A binder for this site must cover exposed nonpolar side chains while accommodating the charges scattered among them. The target, a tetratricopeptide repeat protein from Nostoc sp., presents a helical face running into a terminal loop, where leucine, isoleucine, tyrosine and proline lie beside lysine, arginine and aspartate.

Target sequence: MQLGNTLVRQNRLSDAIATYQTALQFHPENFEIHLELAKTLEKDQKSDEAIAFYRCAIELNPDYSWLHKHLGDILAERGQINEASASYRHALQLQPRIL

The starting design is a 94-residue minibinder that meets it with two helices: EEEEEGHGSSKKKLIKILKKISKILYSILEELKKIDEKIEKKMEEEEEEEEGSGGKRRSKKRKLFEELKIVVDMFLFIFNLYETVDFILRRLLQ

Predicted starting complex, target first:
Amino acid sequence: MQLGNTLVRQNRLSDAIATYQTALQFHPENFEIHLELAKTLEKDQKSDEAIAFYRCAIELNPDYSWLHKHLGDILAERGQINEASASYRHALQLQPRIL
Amino acid sequence: EEEEEGHGSSKKKLIKILKKISKILYSILEELKKIDEKIEKKMEEEEEEEEGSGGKRRSKKRKLFEELKIVVDMFLFIFNLYETVDFILRRLLQ
Repeated sequence: MQLGNTLVRQNRLSDAIATYQTALQFHPENFEIHLELAKTLEKDQKSDEAIAFYRCAIELNPDYSWLHKHLGDILAERGQINEASASYRHALQLQPRIL
Repeated sequence: EEEEEGHGSSKKKLIKILKKISKILYSILEELKKIDEKIEKKMEEEEEEEEGSGGKRRSKKRKLFEELKIVVDMFLFIFNLYETVDFILRRLLQ
């Protein structure tokens, strides 16, 4: 995890991706590894793969509202309006804490 | 110039204001959800009417989607403000 973050800061995206993928073999349900891998893949212009890992991150932590919106934005940029709309709908299903 | 009671009074006034803001933000979130439901319903109606139809109906669906995007952006902005106020309140009430 931390090695992958360091490699991203050094702009070594392919090495960072491989490090995150290895980390997922040991921690396959880790939300932050899925999230960081998705962000790194997006930065490396691999949007299809990034979407898959953003979806995995959403399954692990569905309460992270900006993730639903971010996925929707990516899908809209790709012309996938129906899927973008569904992602936005999920963002709106988040419940604020009651006073 | 700070009296002990004045300090406690200022904190109580801040908590009262933040609670009012929290209620207003929550009400806005509820209204945005209602607007979203109306837009989504219209999009479903356009999809059913567009079956076998031309590009004009696809243009209507795109316009509705742009409205949805605005509502979602507003919702997430207000939601973030609400959570920030809630965080501050929780620390003040601790």

Every structure and effect described here comes from a structure prediction model, and no binding was measured. Each step changes the binder and compares the result with the incumbent, the best design so far.

## Step 1: position 29

Leucine 29, on the first helix against target Pro96, changes to glutamine. Computed binding goes down, and the starting design stays. The model cannot place the variant reliably; a polar amide probably makes a poor cover for the proline ring.

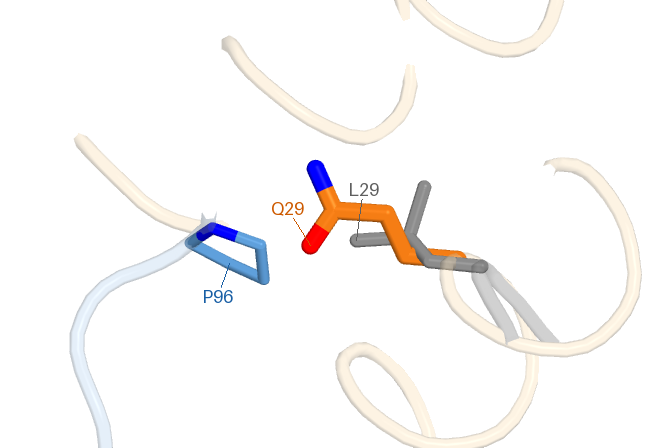
Leucine 29 to glutamine, overlaid on the earlier pose, with the old side chain gray, the new one orange and target Pro96 blue. Throughout, dashed lines are the polar contacts of just the one model drawn; a bond that most other predictions lack is treated as absent in the text.

## Step 2: positions 47 and 86

Glutamate 47, which has no consistent target contact, changes to lysine, and aspartate 86, which grazes target Arg97, to threonine. Predicted affinity rises, making this the incumbent. Lys47 brushes target Asn82, Thr86 rests on target Leu99, and binder Glu83 gains a hydrogen bond to the target's Arg97 backbone. Threonine's methyl may suit the leucine, but neither change is tested alone.

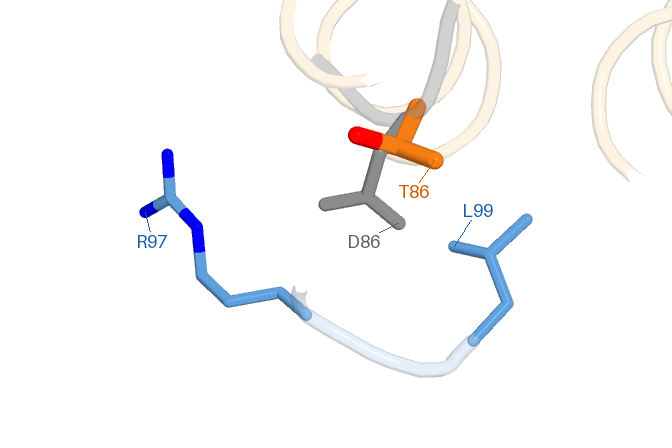
Aspartate 86 to threonine near target Arg97 and Leu99, with the old binder overlaid on the new pose.

## Step 3: position 65

On the second helix, phenylalanine 65 changes to leucine. The ring sits among target Ala76, Ile81, Ala84 and Tyr88. The variant is a better predicted binder and is carried forward. Leucine keeps those neighbors and adds target Ser85, suggesting that a smaller, branched side chain settles more easily here.

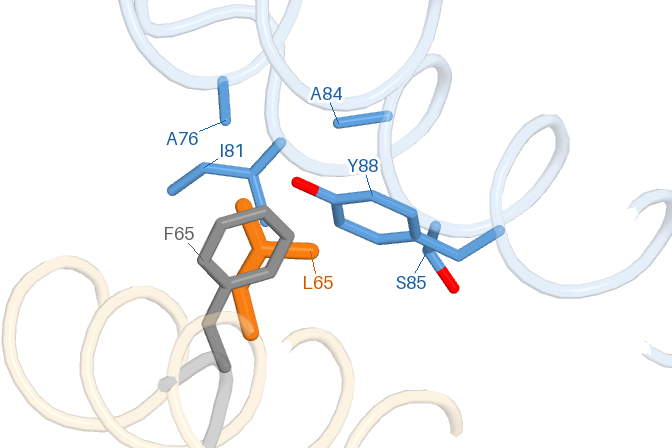
Phenylalanine 65 to leucine among target Ala76, Ile81, Ala84, Ser85 and Tyr88.

## Step 4: positions 75, 76 and 86

This step changes phenylalanine 75 to tyrosine, leucine 76 to valine and threonine 86 to methionine. The old residues touch, respectively, target Leu92, Ser65 and Lys69, and Leu99. The set is predicted to be tolerated, without gain, and is not kept.

Tyr75 hydrogen-bonds to the target backbone at Leu92 and Leu94, Val76 adds target Trp66, and Met86 stays on Leu99. Losses may offset this: binder Glu83 gives up a salt bridge to target Arg97, binder Leu89 leaves target Leu99, and the two chains' Asp73 residues come close.

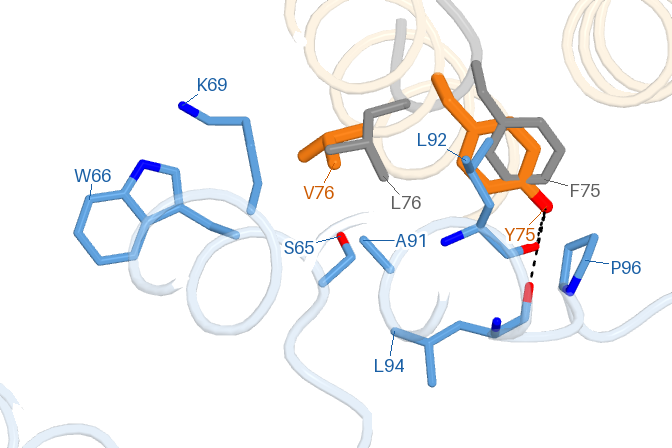
Leucine 76 to valine and phenylalanine 75 to tyrosine, with target residues including Trp66, Lys69, Leu92 and Leu94.

## Step 5: positions 73, 75 and 76

Aspartate 73, salt-bridged to target Lys69, changes to serine. Alongside it come phenylalanine 75 to tyrosine, beside target Leu92, and leucine 76 to valine, beside target Ser65 and Lys69. This combination ranks better and becomes the incumbent.

Tyr75 makes the same backbone hydrogen bonds and touches target Ala91, Val76 keeps leucine's partners, and Ser73 only skims target Lys69. Removing a negative charge near target Asp73 may help, although this variant also differs from step 4 in retaining Thr86.

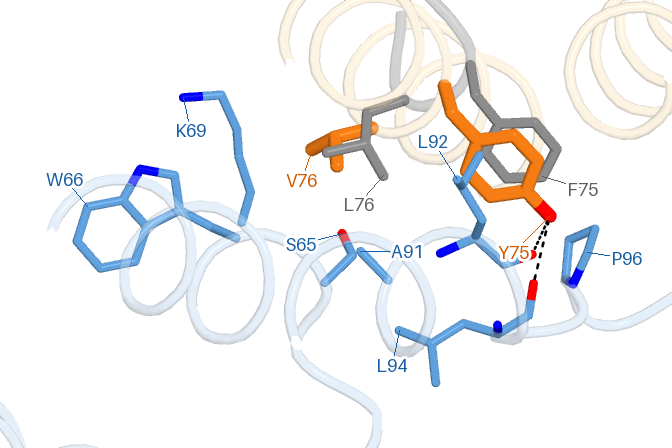
Leucine 76 to valine and phenylalanine 75 to tyrosine, with target residues including Ser65, Lys69, Ala91, Leu92 and Leu94.

## Step 6: positions 40, 72 and 73

Glutamate 40, salt-bridged to target Arg89, changes to methionine. Valine 72, against target Lys69, Tyr88 and Leu92, changes to glutamine, and serine 73, near target Lys69, to lysine. Predicted affinity falls, so all are dropped. The binder adopts a different pose, with Gln72 on target Asn82 and Ser85, Lys73 on target Ile81, and Met40 without a steady partner. Losing both a charge pair and a nonpolar contact could explain the shift.

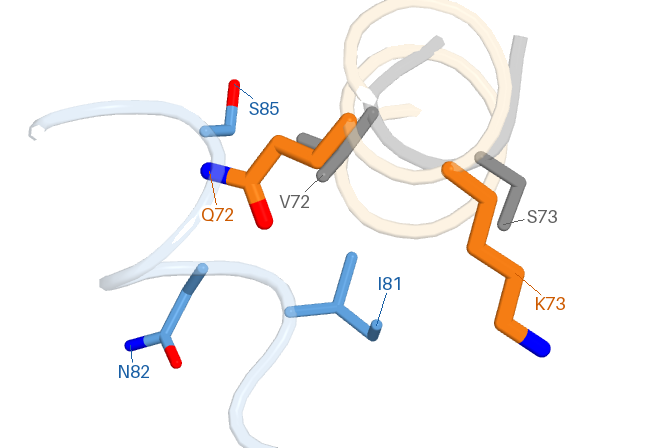
Valine 72 to glutamine and serine 73 to lysine near target Ile81, Asn82 and Ser85, with the old binder overlaid on the new pose.

## Step 7: position 69

The binder's lysine 69, lying along target Tyr88, changes to arginine. Computed binding hardly moves, and lysine stays. Arginine still touches Tyr88 and reaches target Asp73, but also approaches the positive target Lys69, so the effects may cancel.

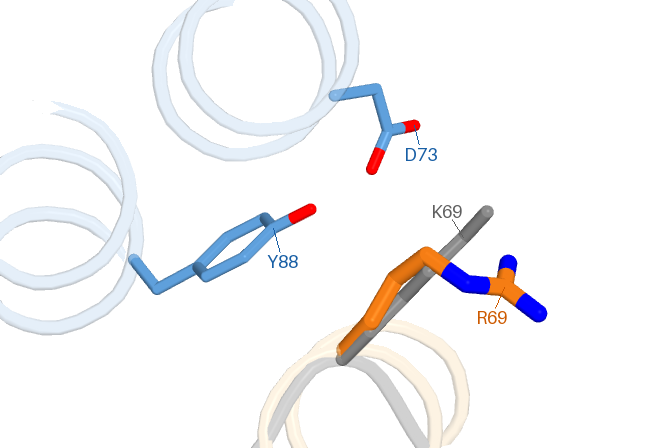
Lysine 69 to arginine beside target Asp73 and Tyr88.

## Step 8: position 33

Lysine 33, which hydrogen-bonds to target Gln95, changes to phenylalanine. The change is predicted to be severely damaging and is discarded. The ring cannot make that bond and only grazes target Leu92, while binder residues 65, 83 and 90 also lose contacts. This position seems to need a polar tip.

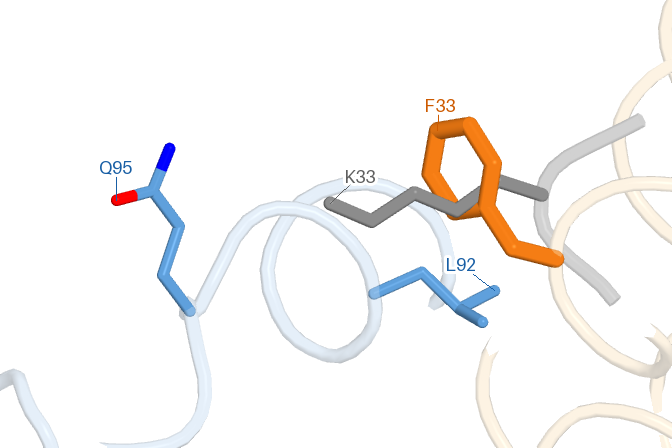
Lysine 33 to phenylalanine near target Leu92 and Gln95.

## Step 9: positions 26, 40 and 65

Tyrosine 26, on target Pro96, and glutamate 40, paired with target Arg89, both change to glutamine. Leucine 65, in the patch around target Ile81 and Tyr88, changes to tryptophan. The variant ranks far worse and is set aside. No trustworthy pose emerges. Tryptophan may be too bulky where leucine outdid phenylalanine, but either glutamine could share the blame.

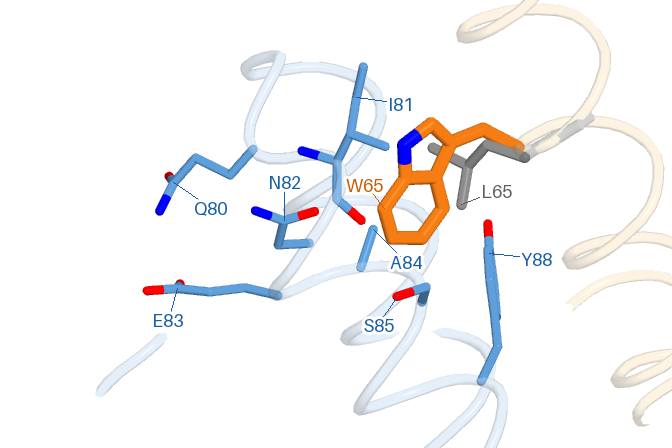
Leucine 65 to tryptophan, overlaid on the earlier pose, near target residues including Ile81, Ala84, Ser85 and Tyr88.

## Step 10: position 29

Leucine 29, against target Pro96, now changes to glutamate. Computed binding goes down sharply, and leucine stays. As with glutamine, the model finds no convincing placement. Both results suggest that the proline needs nonpolar cover here, and burying a charge would be especially costly.

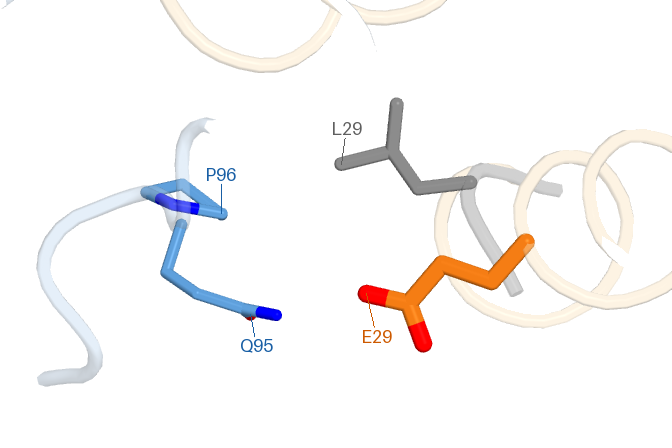
Leucine 29 to glutamate, overlaid on the earlier pose, beside target Gln95 and Pro96.

## Step 11: positions 26 and 40

Tyrosine 26, on target Pro96, changes to isoleucine, and glutamate 40, paired with target Arg89, to aspartate. Predicted affinity holds level, and the incumbent remains. Ile26 touches target Pro96 and Ile98, and Asp40 keeps the salt bridge. Each replacement apparently preserves the useful chemistry.

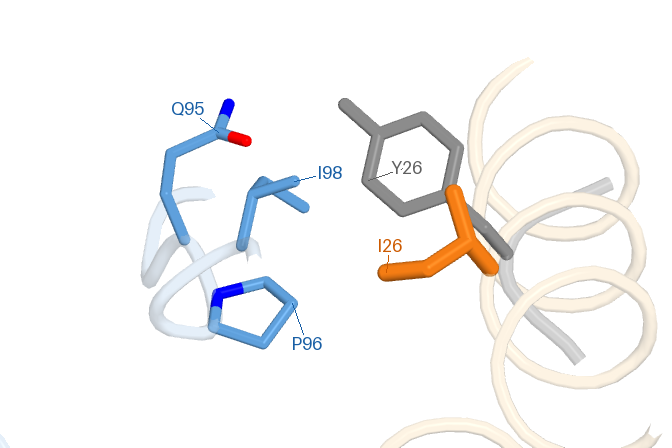
Tyrosine 26 to isoleucine beside target Gln95, Pro96 and Ile98.

## Step 12: positions 69, 79 and 83

Lysine 69, on target Tyr88, changes to glutamate, and phenylalanine 79, spanning target Leu94, Gln95 and Pro96, to methionine. Glutamate 83, which touches target Pro96 and bonds to the Arg97 backbone, changes to aspartate. The result is a poorer predicted binder and is not kept.

Glu69 pairs with target Lys69 but approaches target Asp73. Met79 retains only Leu94, and Asp83 keeps its backbone bond but leaves Pro96. Thinner coverage of the proline is one plausible cause.

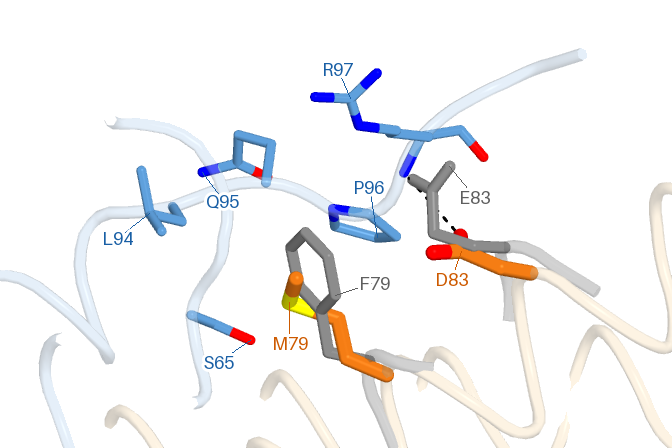
Phenylalanine 79 to methionine and glutamate 83 to aspartate, with target residues including Leu94, Gln95, Pro96 and Arg97.

## Step 13: positions 83 and 90

Glutamate 83, at target Pro96 and Arg97, changes to arginine, and arginine 90, against target Leu99, to serine. Together they are predicted to be damaging, so neither is adopted. Arg83 bonds to the backbone of target Asp63 instead and sits near the like-charged Arg97, while Ser90 scarcely reaches Leu99. Repulsion, lost packing or both may be responsible.

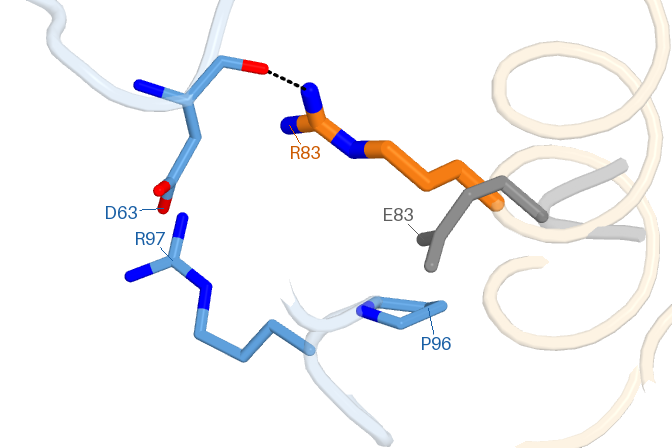
Glutamate 83 to arginine near target Asp63, Pro96 and Arg97.

## Step 14: position 43

Methionine 43, resting on target Ser85, changes to glutamine. This is predicted to be advantageous and gives a new incumbent. Gln43 hydrogen-bonds to target Ser85 and Arg89, and binder Asp36 gains a salt bridge to that arginine, although binder Lys61 loses its bond to target Asn82. An amide likely suits these polar neighbors better than a thioether does.

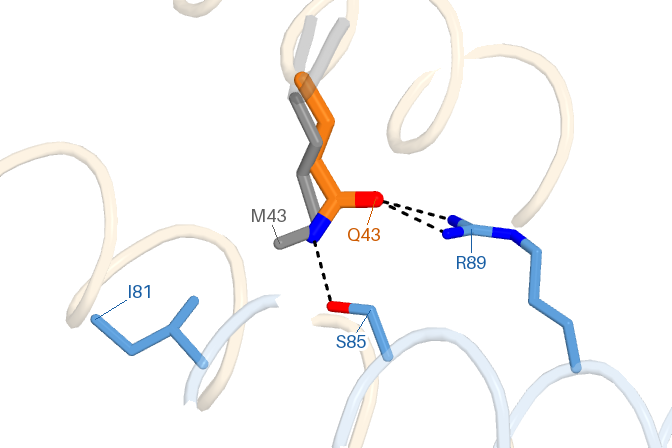
Methionine 43 to glutamine near target Ile81, Ser85 and Arg89.

## Step 15: position 61

Lysine 61, against target Ile81, changes to leucine. The variant ranks level with the incumbent, which stays. Leucine touches the same isoleucine, so lysine's hydrocarbon stem probably does the job already.

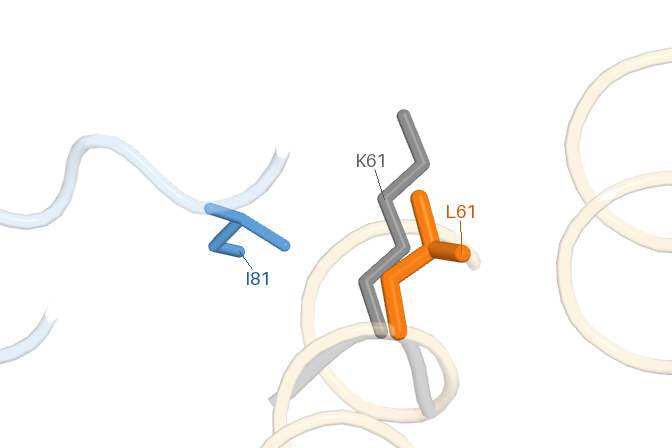
Lysine 61 to leucine beside target Ile81.

## Step 16: position 75

Tyrosine 75 changes back to phenylalanine. It lies on target Ala91 and Leu92 and hydrogen-bonds to the Leu94 backbone. Predicted affinity falls steeply, and tyrosine is retained. The variant's pose is too uncertain to read, but only the hydroxyl has been removed, which points to the backbone bond as an anchor in this design. Earlier designs docked with phenylalanine, so its importance seems to depend on context.

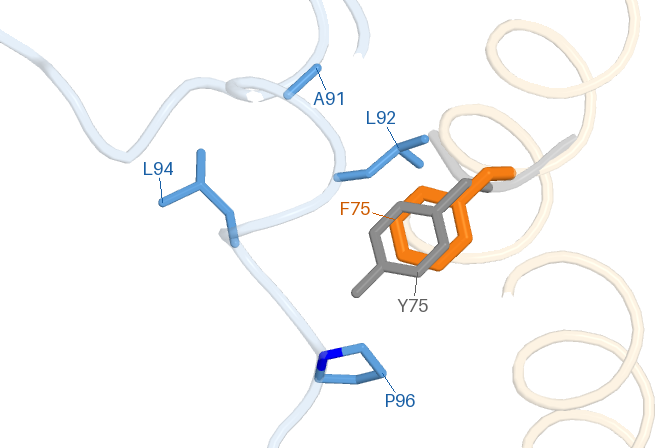
Tyrosine 75 to phenylalanine near target Ala91, Leu92, Leu94 and Pro96.

## Step 17: position 89

Leucine 89, against target Leu99, changes to phenylalanine. Computed binding is essentially unchanged, and the change is not kept. The ring also meets Leu99, which gains binder Thr86 as a neighbor and loses binder Arg90. The target's last residue may simply accept either nonpolar shape.

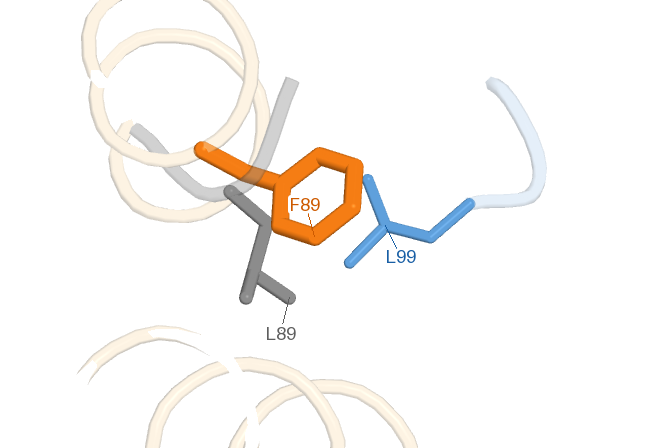
Leucine 89 to phenylalanine beside target Leu99.

## Step 18: position 82

Tyrosine 82, on target Pro96, changes to asparagine. The change is predicted to be tolerated but no improvement, so the incumbent stands. Asn82 makes only glancing contact with target Pro96 and Arg97. New hydrogen bonds, including one from binder Tyr26 to the target's Arg97 backbone, may compensate.

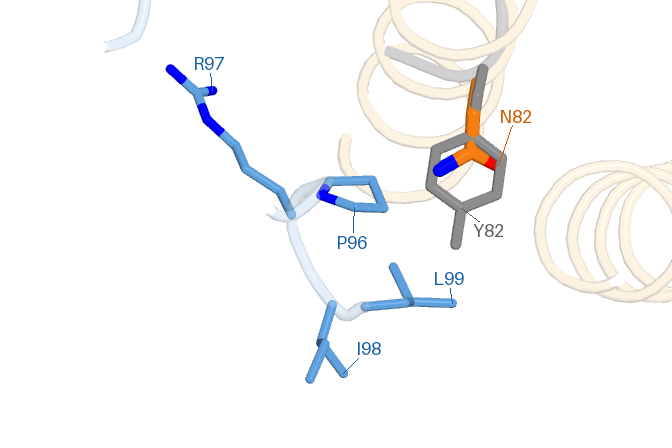
Tyrosine 82 to asparagine beside target Pro96, Arg97, Ile98 and Leu99.

## The resulting design

The best design is that of step 14, which ranks far better than the start and has a confidently predicted interface. It carries Gln43, Lys47, Leu65, Ser73, Tyr75, Val76 and Thr86.

Final sequence: EEEEEGHGSSKKKLIKILKKISKILYSILEELKKIDEKIEKKQEEEKEEEEGSGGKRRSKKRKLLEELKIVVSMYVFIFNLYETVTFILRRLLQ

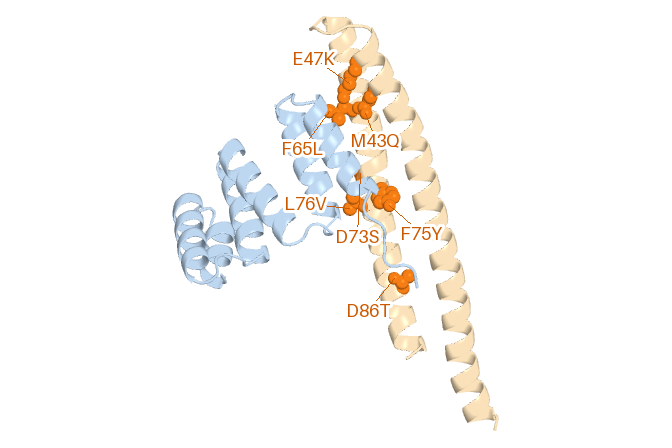
The final complex, with the target pale blue, the binder pale orange and the side chains that differ from the start as orange spheres.

## What this target wants

The predictions favor nonpolar cover for the target's helical face and proline: leucine at binder position 65 near target Ile81 and Tyr88, and leucine at 29 on target Pro96. Binder Val72, Phe79 and a nonpolar residue at 26 also appear useful, though they were changed only in combinations.

Among polar contacts, they favor tyrosine at 75 bonding to the target backbone, lysine at 33 for target Gln95, and glutamine at 43 for target Ser85 and Arg89. Acids at 40 and 83 are worth keeping, on weaker evidence. Binder positions 61, 69, 82 and 89 allow some latitude.

The predictions argue against polar or charged residues at 29, phenylalanine at 33 and removal of the hydroxyl at 75. More tentatively, they disfavor a bulky ring at 65 and a positive charge at 83, next to target Arg97.